Q: How does a nanobody get a grip on a surface made largely of polar side chains and exposed backbone, with few hydrophobic groups to bury? That is the problem at this site on YaaA, an S4 domain-containing protein from Bacillota.

The target sequence is: MKVTITTEFITLGQFLKHADLVATGGQVKPFLESNTVLVNNQPTVQRGKKLYPGDSISIRGKMYLLVKR

The starting nanobody is: EVQLVESGGGVVQPGGSLRLSCAASGFAIRRYHLYWYRQAAGIERELIASIALAGNTEYVDSVKGRFTISRDNSENTMYLQMNSLRAEDTGLYYCTALRQGESGGDDGELYEYWGQGTLVTVSS

Here is the predicted structure of the unmutated complex.
Amino acid sequence: MKVTITTEFITLGQFLKHADLVATGGQVKPFLESNTVLVNNQPTVQRGKKLYPGDSISIRGKMYLLVKR
Amino acid sequence: EVQLVESGGGVVQPGGSLRLSCAASGFAIRRYHLYWYRQAAGIERELIASIALAGNTEYVDSVKGRFTISRDNSENTMYLQMNSLRAEDTGLYYCTALRQGESGGDDGELYEYWGQGTLVTVSS
């Protein structure tokens, strides 16, 4: 599944909101505490982790590819 | 001193079971995301199972339904129950622990610990 951004990067927290995995920023920390998130196949726990075009994100068995418009 | 020590590896026939343990010392696992990796000969190390800080588990498809990750915070130990073992499950199994440090806000310091591995051999 492709996720399109118009900026040079977004944070993992912004990605979760952008992909509708959380509704608000306040839901980001509980989400990360409850779910395994992989960025480029590496476990990632920081909501401030910068994600760039070309990064793959895996959550709940779904794969997201970050692309820039 | 901080350590993760895996145990429970061994030689088993296809279809058999093993239970791996990962005992932590020097820190409390309750604050950590915990993972099992395996590495077969000639292949890159593969994440196979995870248990999040709040308890949710995830598995790669090749082990789903056969392997169960669990944690016991009171014993400071994580486990991997491996059932219906296959020859392709042969490899070194590593446990890891990961958390973000409290002082860092959104992108604070990471604490990551690895064990030295326990060998699992599935052969007839």

A: Polar groups give up water on binding, so they need well-placed partners in return. Each trial compares one binder swap with the working design, the best so far. All structures and binding effects here are computed, and would take experiments to confirm. Numbering is sequential along each chain rather than by an antibody scheme.

Q: What does Tyr35→Phe do in CDR1?

A: Computed binding holds about level, so Tyr35 stays. Either ring rests against the target's Pro43, which suggests that the hydroxyl adds little.

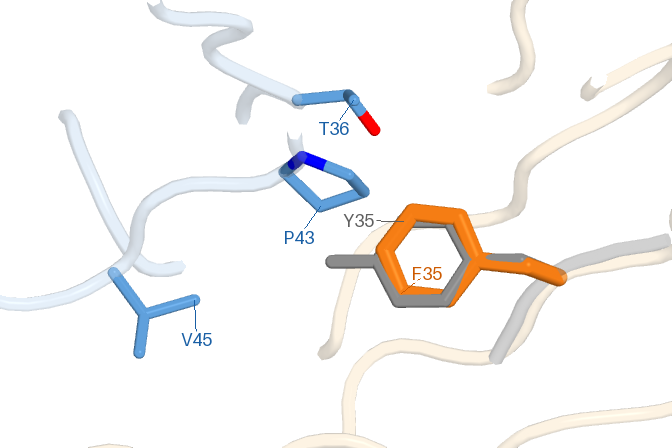
Tyr35→Phe, with the old side chain in gray, the new one in orange, and target residues Thr36, Pro43 and Val45 in blue. The close-ups each come from a single predicted structure, whose polar contacts are dashed; some don't hold up in repeat predictions, and the text doesn't count them.

Q: And Ser50→Gly, in CDR2?

A: It is expected to reduce affinity. Serine lies against the target's Thr36 and hydrogen-bonds to it, while glycine hardly reaches it. The binder's Ala54 also loses a backbone hydrogen bond to target Glu33, and new contacts from binder Tyr37 and Glu58 apparently do not compensate.

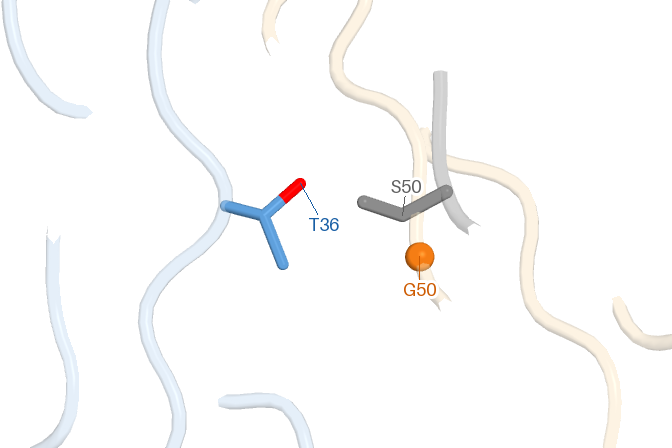
Ser50→Gly beside target Thr36.

Q: What about Leu53→Asp, in the same loop?

A: Computed binding goes down. Leucine leans on the target's Glu33, and their backbones share a hydrogen bond. Aspartate loses both interactions and brings a negative charge close to the glutamate, so repulsion probably contributes.

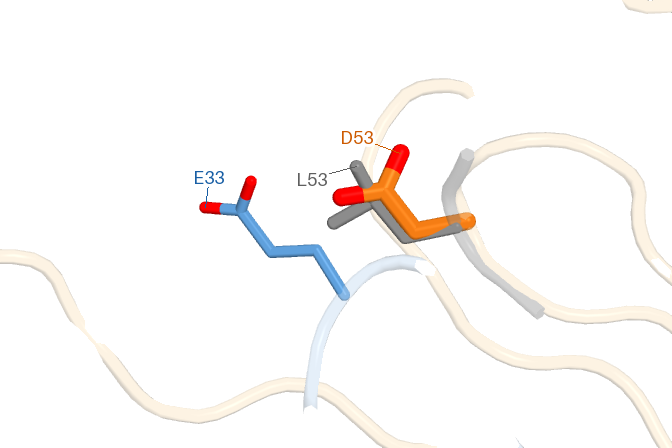
Leu53→Asp beside target Glu33.

Q: How does Asp107→Asn fare in CDR3?

A: Computed binding goes up, and Asn107 enters the working design. Both residues touch the target's Gly48, but a backbone hydrogen bond to target Gln46 gives way in this model to a bond with the backbone of target Lys49. A neutral amide can donate hydrogen bonds as well as accept them, which may suit this loop better than a carboxylate.

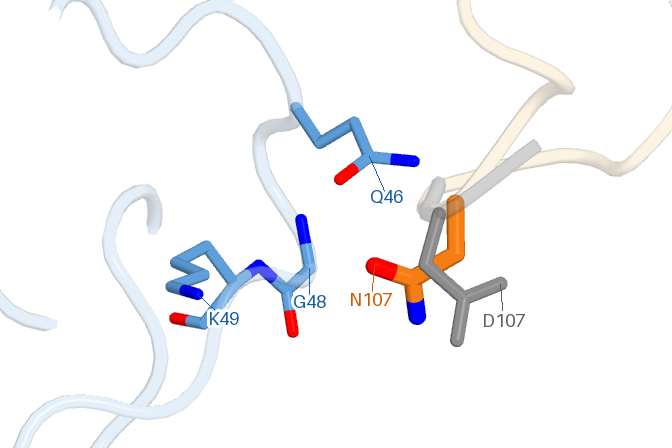
Asp107→Asn with target Gln46, Gly48 and Lys49.

Q: What happens with Leu110→Lys, further along CDR3?

A: This swap is expected to reduce affinity. Leucine sits against the target's Gln46, which lysine only grazes. Although binder Gln100 gains contact with target Val45, binder Asp106 loses its salt bridge, backbone hydrogen bond and packing with target Arg47. Part of the cost may therefore arise elsewhere in the loop.

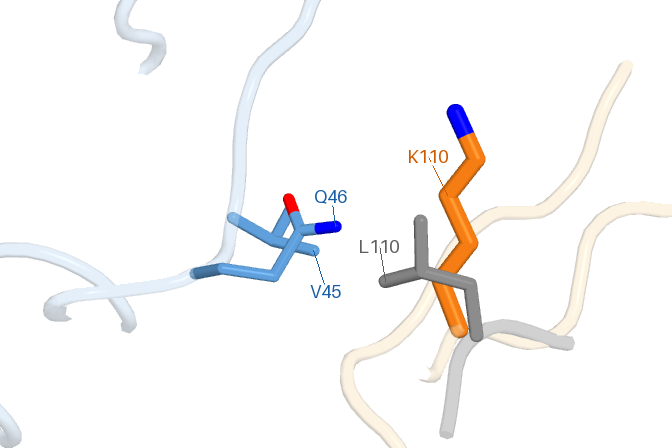
Leu110→Lys near target Val45 and Gln46.

Q: What if that aspartate itself changes, with Asp106→Tyr?

A: Computed binding goes down. Tyrosine still touches the target's Arg47 and Gly48, and adds a hydrogen bond to target Thr11. However, it gives up the salt bridge and backbone bond to Arg47, which seem to be worth more.

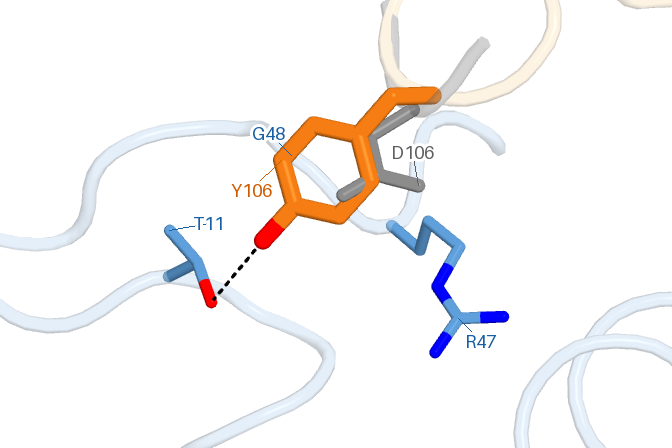
Asp106→Tyr with target Thr11, Arg47 and Gly48.

Q: How does Asn107→Gln compare?

A: Reduced affinity is expected. Glutamine carries the same amide one carbon further out, and it bonds to the target's backbone at Gly48 instead of Lys49. The binder's Asp106 also loses its backbone bond to target Arg47. Reach appears to matter along with chemistry.

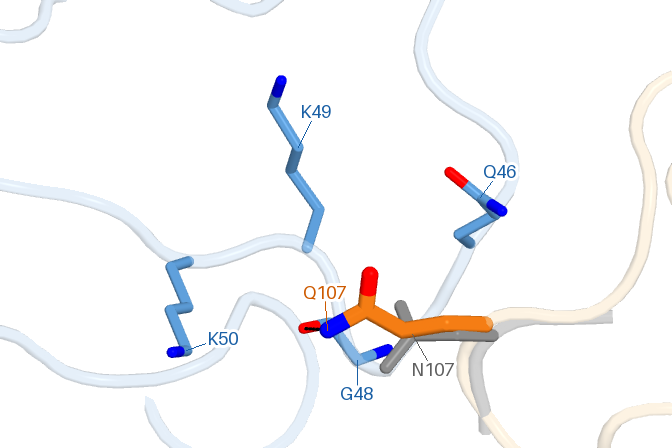
Asn107→Gln with target Gln46, Gly48, Lys49 and Lys50.

Q: And Gln100→Trp, also in CDR3?

A: Computed binding goes down sharply. Glutamine touches the target's Gln46, whereas tryptophan spreads across Val45, Gln46 and Arg47. Meanwhile the binder's Asp106 loses its hold on Arg47, salt bridge included. The bulky ring plausibly displaces a more valuable interaction than any it makes.

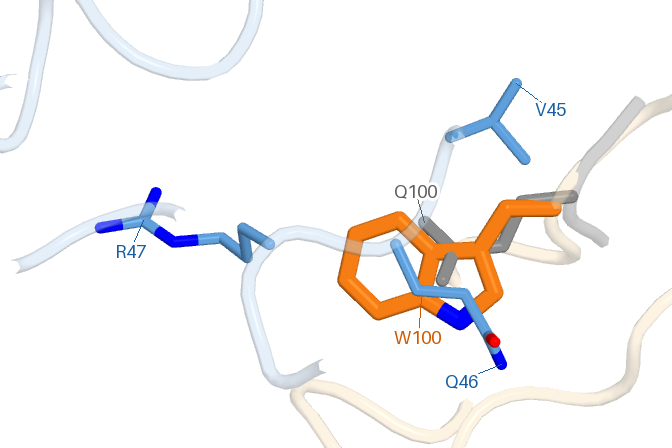
Gln100→Trp with target Val45, Gln46 and Arg47.

Q: Back in CDR2, what does Ala52→Lys do?

A: It is expected to reduce affinity greatly. Alanine fits against the target's Ser34 and Asn35. Lysine touches everything from Glu33 to Thr36 and bonds to the Asn35 backbone, and binder Glu58 gains contact with Thr36. Yet binder Ser50 loses its packing on Thr36, and binder His33 and Asp106 lose bonds to the target's backbone. The long, charged side chain may be unsettling a close fit.

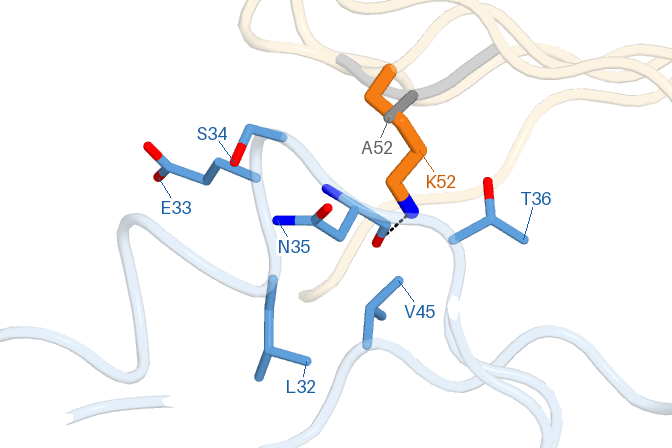
Ala52→Lys with target Leu32 through Thr36, and Val45.

Q: What about His33→Lys, in CDR1?

A: Computed binding goes down a long way. In the working design, histidine hydrogen-bonds to the backbone of target Leu32 and lies against target Glu33 and Val45. Lysine cannot be placed reliably, so its contacts offer no explanation.

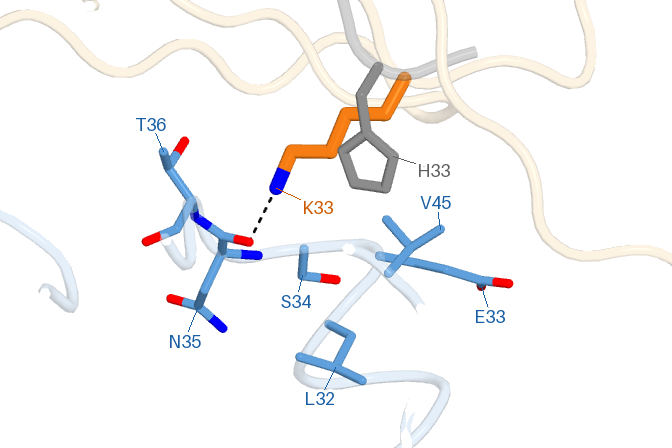
His33→Lys with target Leu32 through Thr36, and Val45.

Q: How does Tyr35→Phe fare now that Asn107 is present?

A: Expected affinity is again essentially unchanged, and tyrosine stays. Both rings keep the contact with the target's Pro43.

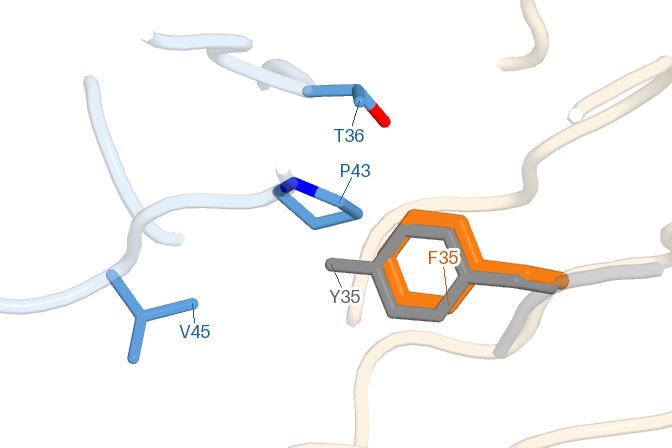
Tyr35→Phe near target Thr36, Pro43 and Val45.

Q: And His33→Asn?

A: A large reduction in affinity is expected. Asparagine keeps the bond to the target's Leu32 backbone but loses the ring's contacts with Glu33 and Val45, so that bond alone seems insufficient. CDR3 changes too: Gln100 gains contacts, while Asn107 lets go of target Gly48 and Lys49, and Asp106 loses its backbone bond to target Arg47.

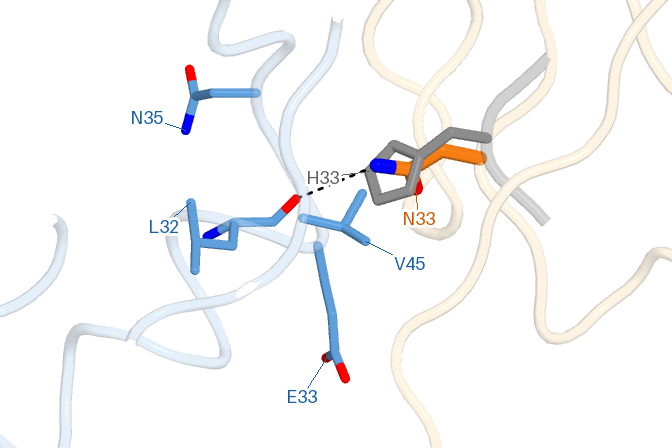
His33→Asn with target Leu32, Glu33, Asn35 and Val45.

Q: What comes of Asp106→Trp?

A: Computed binding goes down. Tryptophan lies against the target's Arg47 and Gly48 but, like tyrosine, lacks the salt bridge and backbone bond to Arg47. Binder Asn107 also loses its bond to target Lys49. Aromatic surface looks like a poor substitute for the charge pair.

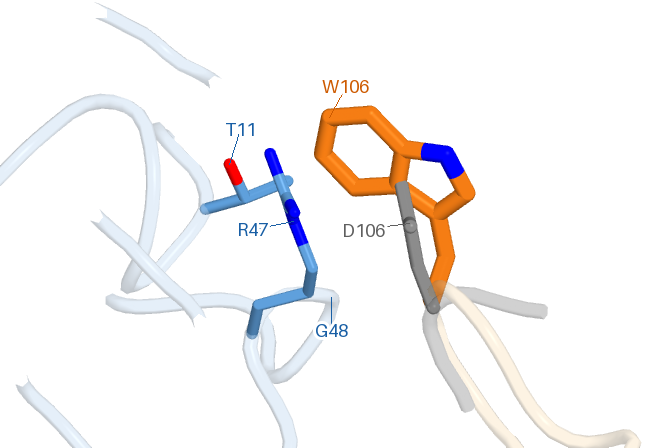
Asp106→Trp with target Thr11, Arg47 and Gly48.

Q: What about Tyr35→Pro?

A: Computed binding goes down steeply. Proline scarcely reaches the target's Pro43. Binder Glu58 gains contacts, but Asn107 loses its bond to target Lys49, and binder Leu110 leaves target Gln46. Proline both removes the aromatic ring and constrains the backbone, and either could be responsible.

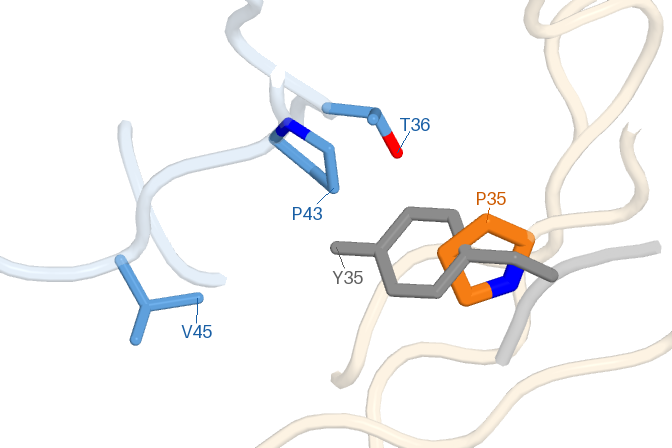
Tyr35→Pro near target Thr36, Pro43 and Val45.

Q: And His33→Tyr?

A: It is expected to enhance affinity, so Tyr33 joins Asn107 in the working design. Tyrosine keeps the bond to the target's Leu32 backbone and the contacts with Glu33 and Val45, and now also presses against Leu32. The larger ring may fill this spot better. Other shifts could contribute: binder Glu58 gains packing and a hydrogen bond at target Thr36, while binder Leu47 and Leu98 lose touch with target Leu38 and Pro43, respectively.

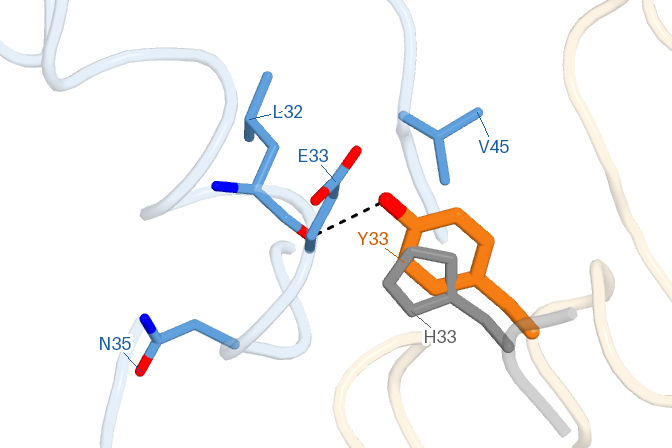
His33→Tyr with target Leu32, Glu33, Asn35 and Val45.

Q: What does Leu110→Ile do?

A: Computed binding stays about the same, and Leu110 remains. Isoleucine preserves the contact with the target's Gln46 that lysine largely loses, suggesting that either branched hydrophobic side chain serves.

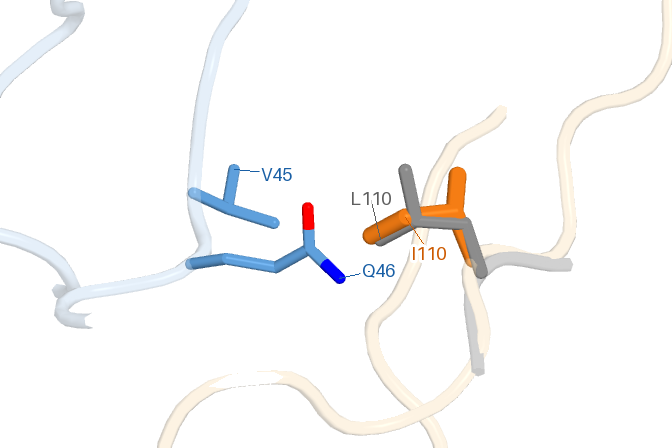
Leu110→Ile near target Val45 and Gln46.

Q: Which design ranks highest overall?

A: The one carrying Asp107→Asn and His33→Tyr. Together these swaps are expected to enhance affinity greatly over the start, and the interface is predicted with confidence.

Its sequence is: EVQLVESGGGVVQPGGSLRLSCAASGFAIRRYYLYWYRQAAGIERELIASIALAGNTEYVDSVKGRFTISRDNSENTMYLQMNSLRAEDTGLYYCTALRQGESGGDNGELYEYWGQGTLVTVSS

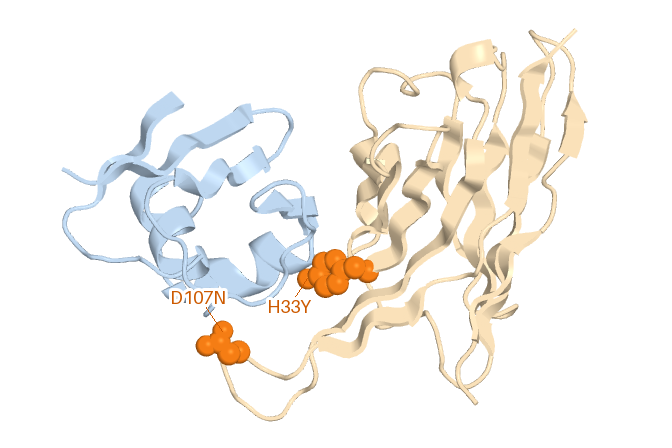
The whole final complex, with the target in pale blue, the binder in pale orange, and the changed side chains, Tyr33 and Asn107, as orange spheres.

Q: So what does this target want from a binder?

A: In CDR1, the predictions favor rings. Position 33 does best with tyrosine, which combines packing with a hydrogen bond to the target's Leu32 backbone, and position 35 takes tyrosine or phenylalanine against target Pro43. In CDR2, they favor serine at 50, a small alanine at 52 and leucine at 53, fitted along the target from Glu33 to Thr36.

In CDR3, they favor aspartate at 106 to pair with target Arg47, and asparagine's short amide at 107 for the nearby backbone. Glutamine at 100 and leucine or isoleucine at 110 cover target Gln46.

They disfavor an acid at 53, glycine at 50, proline at 35, asparagine at 33, lysine at 33, 52 or 110, and large aromatics at 100 or 106. Added bulk tends not to pay in these models when it costs the salt bridge or existing bonds to the target's backbone.